Substitutions in a minibinder against a Clostridium DUF3785 domain-containing protein

Target sequence: MIYKFKFEDKEYTLEEENLEYFANDENEELQEFDTEKVLELLSNSNEAEFQNAYYESCCSNCRAGKEEKKKVFDFLEFYFYAYGKNNKFITSSIDNQYDKKSFTRLNREGIVDKSYLVTVIVCKNCGMYSIEVEEFEL

Starting binder sequence: GAFMRPYYTEEELEAELEYLRKRIEEAKEYDPERAEELFKELERGREIVRESGDPEAFAKWRKYFRFILDEFKQ

All structures and binding effects described here were predicted by computation, and none was measured.

1. Phe3Ala, Arg5Tyr, Arg66His and Phe67Tyr, placed in the starting binder as the first parent, were predicted to be strongly unfavorable to binding. In the parent, Phe3 in the N-terminal loop lay against target Ala23, Asn24 and residues 132–134, and Arg5 formed a salt bridge with target Glu56. On binder helix 3, Arg66 touched target Tyr79, while Phe67 sat among target Tyr81, Phe103, Phe136 and Leu138. The mutant could not be placed reliably, so the responsible substitution was unclear.

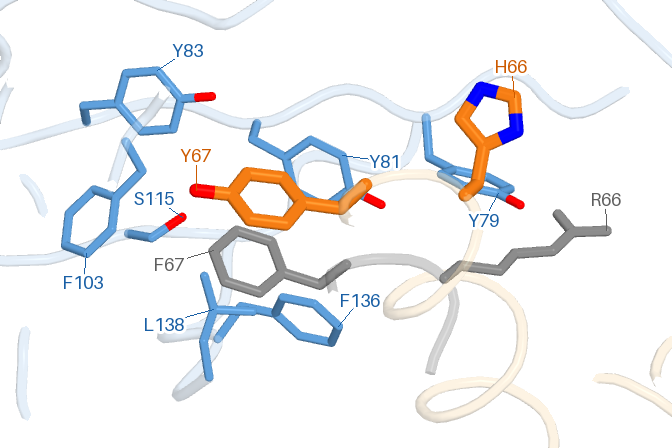
Phe67Tyr and Arg66His near target Tyr79, Tyr81 and Phe103, with old side chains gray, new ones orange and target residues blue. Each close-up shows one of several predicted models, with close polar atoms joined by dashes; the description keeps to bonds found in a majority of the models.

2. The Glu12Ile, Lys63Met, Arg66Met, Glu71Lys mutant was computed to reduce affinity greatly. Binder Glu12, on helix 1, had rested on target Tyr54. On helix 3, Lys63 had paired with target Glu134, and Glu71 had hydrogen-bonded to the backbone of target Phe103 and Thr104 and to the Thr104 side chain. No dependable complex emerged. Methionine cannot form a salt bridge and lysine cannot accept hydrogen bonds as glutamate does, so either loss may have contributed.

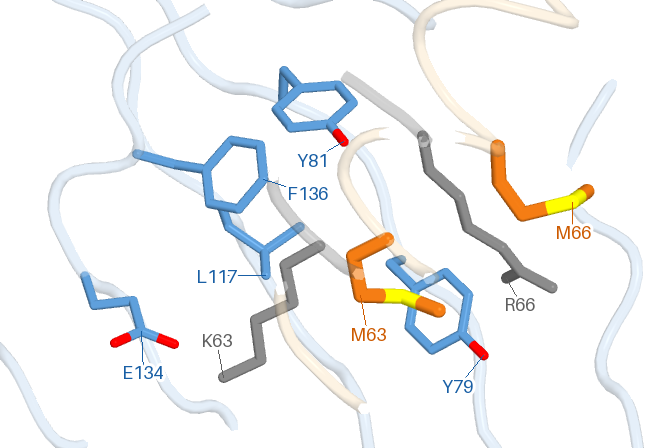
Lys63Met and Arg66Met with target Tyr79, Leu117, Glu134 and Phe136.

3. Pro6Glu, Tyr7Arg, Phe67Glu and Asp70Arg had a very unfavorable predicted effect. In the parent's loop, Pro6 and Tyr7 had leaned on target Tyr55, with Tyr7 also reaching Glu56 and Val72. Binder Asp70 had hydrogen-bonded to target Tyr81. The mutant's position was uncertain. Charges replacing rings, both in the loop and at position 67, plausibly suited these largely nonpolar surfaces poorly.

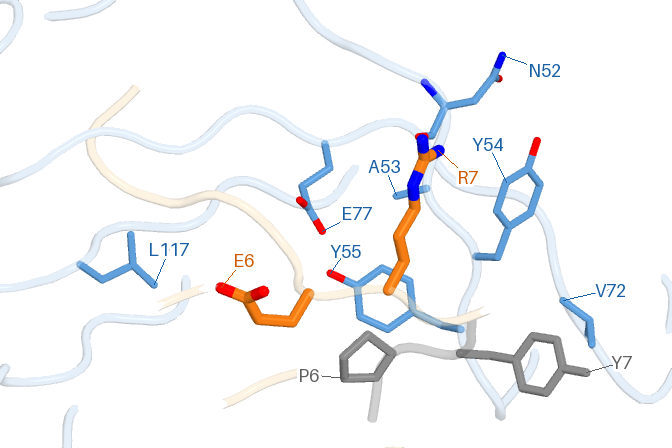
Tyr7Arg and Pro6Glu, laid onto the parent's pose, near target Tyr54, Tyr55 and Val72.

4. With Pro6Lys and Tyr7Gln, binding was expected to fall far below that of the parent. Only the loop was altered, yet no convincing binding mode remained. Proline's rigidity may have helped position binder Tyr7 for its backbone hydrogen bond with target Tyr54, and two flexible polar side chains would probably cover target Tyr55 less well.

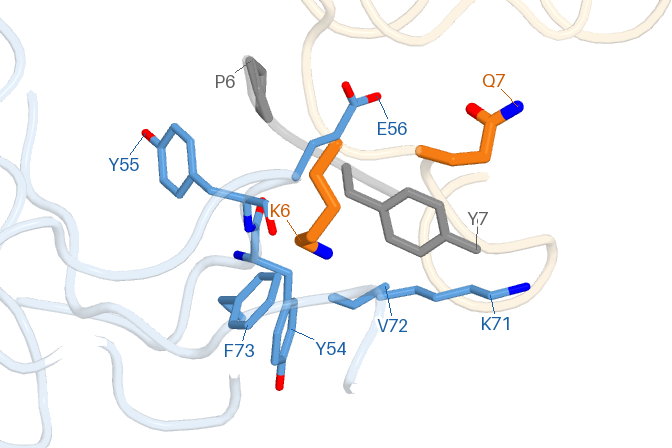
Tyr7Gln and Pro6Lys, superposed on the parent's pose, beside target Tyr54, Tyr55, Glu56 and Val72.

5. Glu71Thr and Gln74Asn appeared highly unfavorable to predicted binding. Both parent residues, at the binder's C-terminal end, had touched target Ser102. The mutant gave no trustworthy pose. Both replacements were shorter, and threonine probably lacked the reach and charge with which Glu71 had engaged the backbone at the start of the target's Phe103–Thr104 helix.

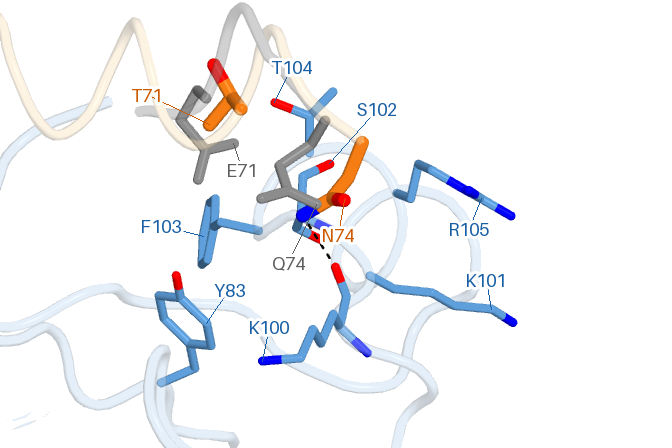
Gln74Asn and Glu71Thr near target Ser102, Phe103 and Thr104.

6. The Tyr7Asp, Phe67Met mutant was modelled as affinity-reducing. It removed an aromatic ring from each end of the binder, and its placement was unresolved. Aspartate would bring a negative charge near target Glu56, while methionine, though hydrophobic, would offer no flat face to target Tyr81, Phe103 and Phe136.

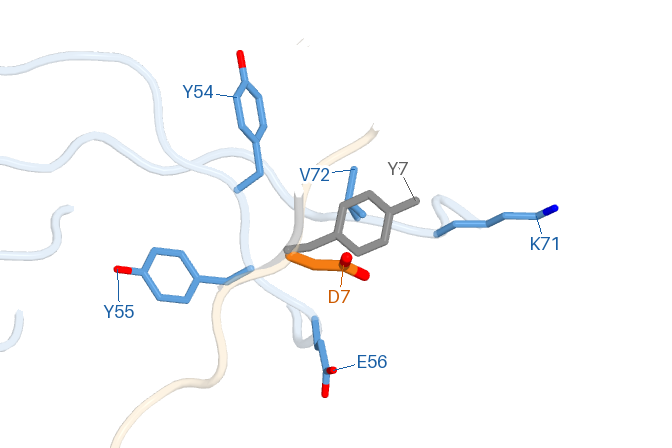
Tyr7Asp with target Tyr55, Glu56 and Val72.

7. For Arg5Glu with Phe67Met, the computed effect was unfavorable. Again there was no reliable complex to inspect. Reversing the charge at binder position 5 could have turned attraction to target Glu56 into repulsion. Phe67Met was shared with mutant 6, but its own cost was never isolated.

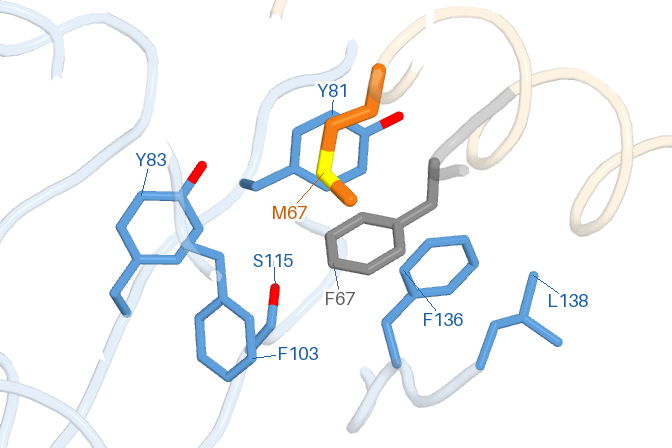
Phe67Met among target Tyr81, Phe103, Phe136 and Leu138.

8. Once Ala2Gly, Tyr19Arg, Arg46Tyr and Asp70Thr were introduced, binding was expected to increase. On binder helix 1, Tyr19 had made no lasting contact, whereas Arg19 lay against target Gln51 and hydrogen-bonded to it. Thr70 gave up the aspartate's hydrogen bond to target Tyr81 but still touched that ring and reached Ser93. Binder Lys73 also engaged target Ser93, while Glu71 stopped packing against target Phe103. Position 2 still only grazed target Tyr21, and position 46, on helix 2, stayed outside the interface. Arginine's long reach may have helped, though the credit could not be divided. This mutant became the parent.

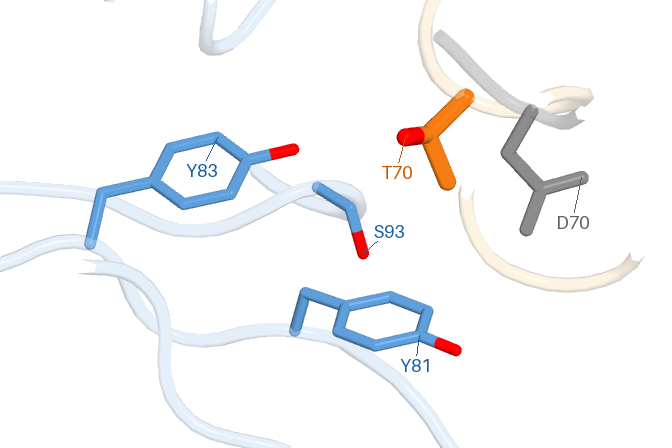
Asp70Thr beside target Tyr81, Tyr83 and Ser93.

9. Arg62Ile and Tyr64Phe, both on helix 3, seemed unfavorable to binding in the prediction. Position 62 had no persistent target contact in either form, and Phe64 met target Leu138 as the tyrosine had. Binder Gln74 gained contact with target Lys100, but Arg19 lost its hydrogen bond to target Gln51 and Lys73 left target Ser93. Contacts at the substituted positions did not explain the decline.

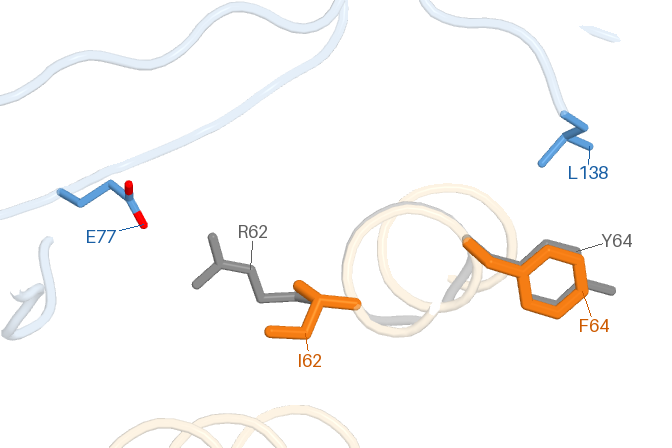
Tyr64Phe and Arg62Ile with target Glu77 and Leu138.

10. The Arg23Gln, Phe67Trp mutant was predicted to lower affinity sharply. Position 23, on helix 1, made no stable contact before or after. Trp67 kept the phenylalanine's partners, including a backbone hydrogen bond to target Tyr81, but the binder shifted. Its Phe3 lost target Asn24 and Val133 and its Tyr7 lost target Tyr55, although its Arg62 gained a salt bridge with target Glu77. The larger ring may have been accommodated at the distant loop's expense.

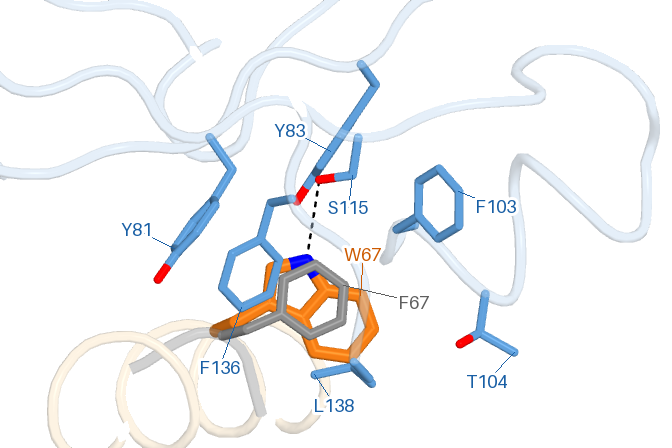
Phe67Trp among target Tyr81, Phe103, Phe136 and Leu138.

11. The modelled effect of Phe67Asn, Thr70Gln, Glu71Gln and Lys73His was severely unfavorable. Binder Asn67 retained only target Tyr81, and Gln70 and His73 made no sustained contact. Gln71 merely brushed target Tyr83, without the glutamate's hydrogen bonds to Phe103 and Thr104. Binder Arg19 also left target Gln51. Losing the hydrophobic ring and the carboxylate together probably released this end of helix 3.

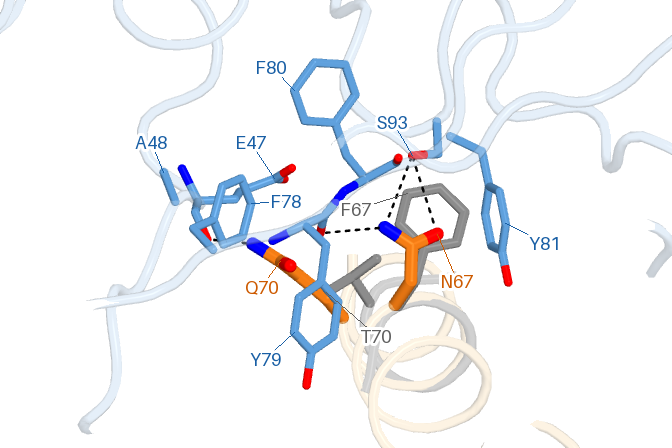
Phe67Asn and Thr70Gln, with the parent laid onto the mutant's pose, near target Tyr79, Tyr81 and Ser93.

12. With Glu12Val and Ala15Ile, binding was expected to rise far above that of the parent. Val12 kept the contact with target Tyr54, and Ile15 reached the same ring, which alanine had not. Two branched nonpolar side chains about a helical turn apart probably covered the tyrosine better. Binder Gly2 gained a hydrogen bond to target Tyr21, Arg19 gained one to the target Asn52 backbone, and Tyr7 reached target Lys71. Binder Thr70 and Lys73 lost target Ser93. Both substitutions were carried into the new parent.

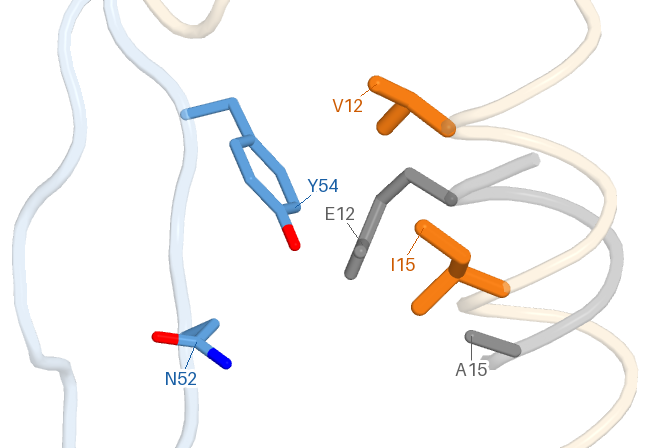
Glu12Val and Ala15Ile beside target Asn52 and Tyr54.

13. Phe3Tyr, Arg19Ser, Glu71Met and Gln74Ile were computed to be very unfavorable to binding. Tyr3 added hydrogen bonds to the backbone of target Ala23 and Val133 but no longer touched Asn24 or Glu134. Ser19, Met71 and Ile74 all lost their hold on the target, erasing the hydrogen bonds to its Gln51–Asn52 and Ser102–Thr104 segments. Binder Phe67 also lost target Phe103, and Tyr64 and Ile68 lost target Leu138. The new hydroxyl apparently could not offset these losses.

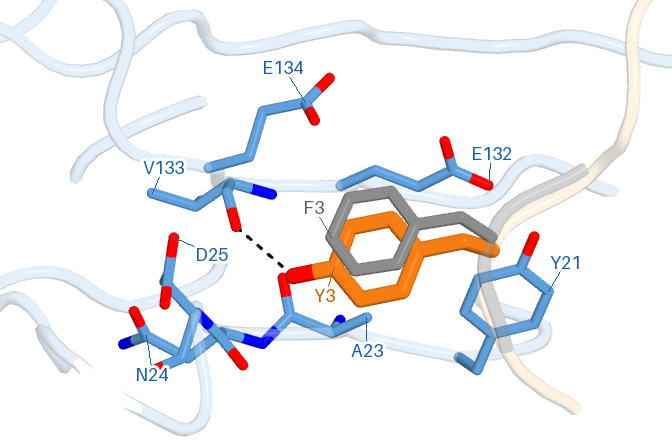
Phe3Tyr near target Ala23, Asn24, Glu132, Val133 and Glu134.

14. The Phe3Lys, Arg66Met mutant was predicted to be strongly affinity-reducing. Lys3 formed a salt bridge with target Glu134 and a hydrogen bond to the Val133 backbone, but abandoned Ala23 and Asn24. Met66 still touched target Tyr79 but lacked the parent's salt bridge with Glu77, which binder Arg62 took over. Binder Gly2 and Arg23 lost hydrogen bonds to target Tyr21 and Tyr79, respectively. The new ion pairs may have been poor compensation for the broad contact of a phenyl ring.

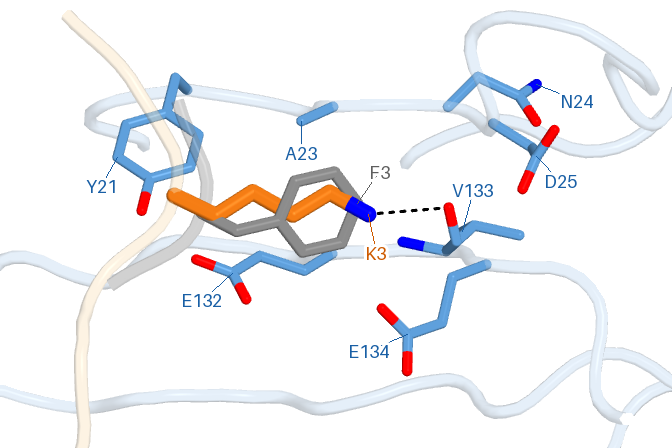
Phe3Lys with target Ala23, Asn24, Glu132 and Glu134.

15. Thr9Ser and Leu69Ile had a favorable predicted effect. Neither position 9, in the loop, nor position 69, on helix 3, held a steady target contact before or after, and binder Lys63 stopped touching target Leu117 and Phe136. The contacts did not account for the gain, which might have come from the binder's own conformation. This mutant became the parent.

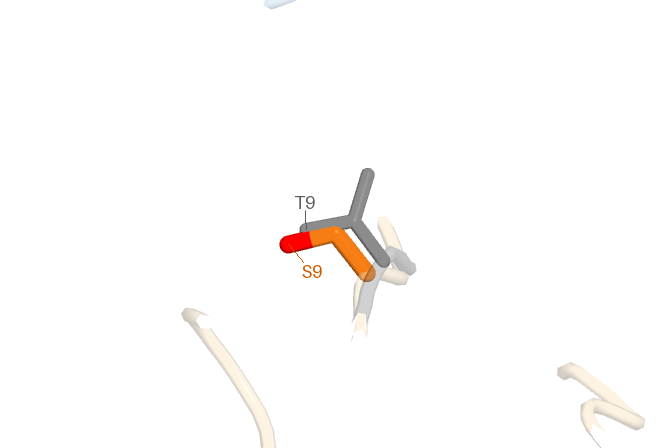
Thr9Ser, with no target residue close enough to be drawn.

16. After Tyr7Ile and Phe67Tyr, binding was expected to decrease. Ile7 preserved the backbone hydrogen bond with target Tyr54 and the packing against Tyr54, Tyr55, Glu56 and Val72. Tyr67 kept target Tyr81, Phe136 and Leu138 but lost Phe103. Binder Ile68 left target Leu138, Gly2 and Gln74 lost hydrogen bonds, and Lys63 and Gln74 gained some packing. The added hydroxyl may have fitted the hydrophobic site poorly, although a cost from Ile7 could not be excluded.

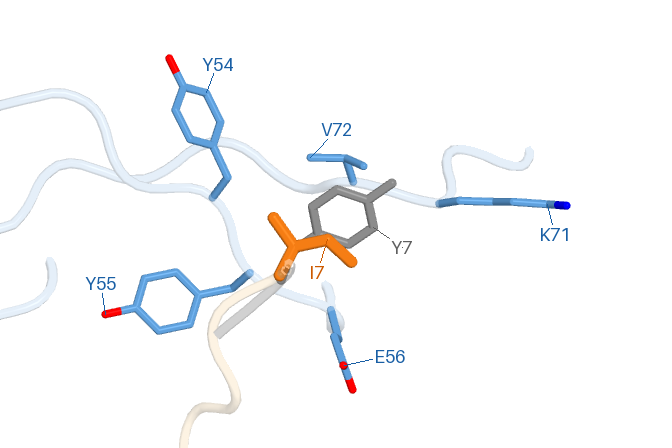
Tyr7Ile against target Tyr54, Tyr55, Glu56 and Val72.

17. Arg5Asn and Arg23Trp seemed inconsequential for predicted binding. Asn5 lost the salt bridge with target Glu56 but kept its packing and backbone hydrogen bond there. Trp23 lay against target Tyr79, to which the arginine had hydrogen-bonded, and binder Gly2 lost its bond to target Tyr21. Either the salt bridge mattered little or the tryptophan compensated for it. The parent was retained.

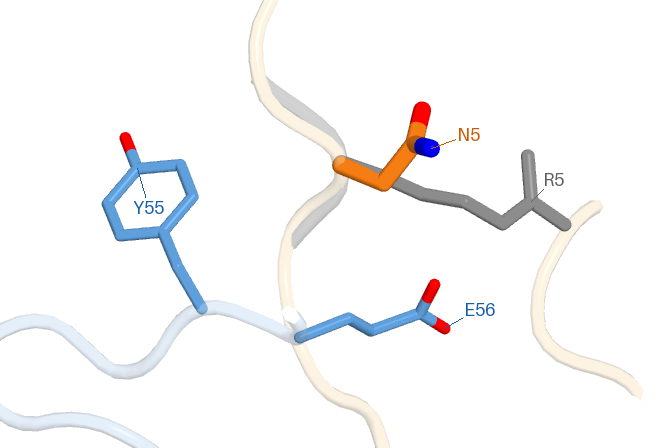
Arg5Asn beside target Tyr55 and Glu56.

Mutant 15 was the best design overall, with a confidently modelled interface and predicted binding far better than at the start. It carried Ala2Gly, Thr9Ser, Glu12Val, Ala15Ile, Tyr19Arg, Arg46Tyr, Leu69Ile and Asp70Thr.

Final binder sequence: GGFMRPYYSEEVLEIELERLRKRIEEAKEYDPERAEELFKELERGYEIVRESGDPEAFAKWRKYFRFIITEFKQ

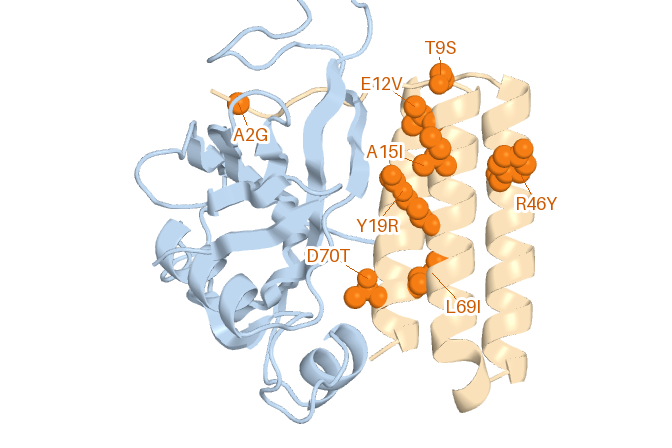
The final complex, with the target pale blue, the binder pale orange and side chains that differ from the start as orange spheres.

The predictions favored a binder that held this target through its N-terminal loop and two helices, though every inference came from substitutions made in combination. In the loop, they favored Phe3 across target Ala23, Asn24 and residues 132–134, with Pro6 and Tyr7 on target Tyr55 and backbone hydrogen bonds to target Tyr54 and Glu56. Binder Met4, never varied, also covered target Tyr55, Phe75 and Ile121. On helix 1, they favored branched hydrophobic residues at 12 and 15 against target Tyr54, the pair that gave the largest gain, and a long hydrogen-bond donor at 19 for target Gln51 and Asn52.

On helix 3, the predictions favored phenylalanine at 67 among target Tyr81, Phe103, Phe136 and Leu138, and glutamate at 71 against the target Phe103–Thr104 backbone. Binder Lys63 and Arg66 complemented target Glu134 and Glu77, and threonine suited position 70. Positions 5 and 23 tolerated asparagine and tryptophan together. The changes to avoid were charged or polar replacements at 6 and 7, a negative charge facing target Glu56, and any replacement tried for binder Phe3, Phe67 or Glu71, since every mutant carrying one was predicted to bind less well than its parent.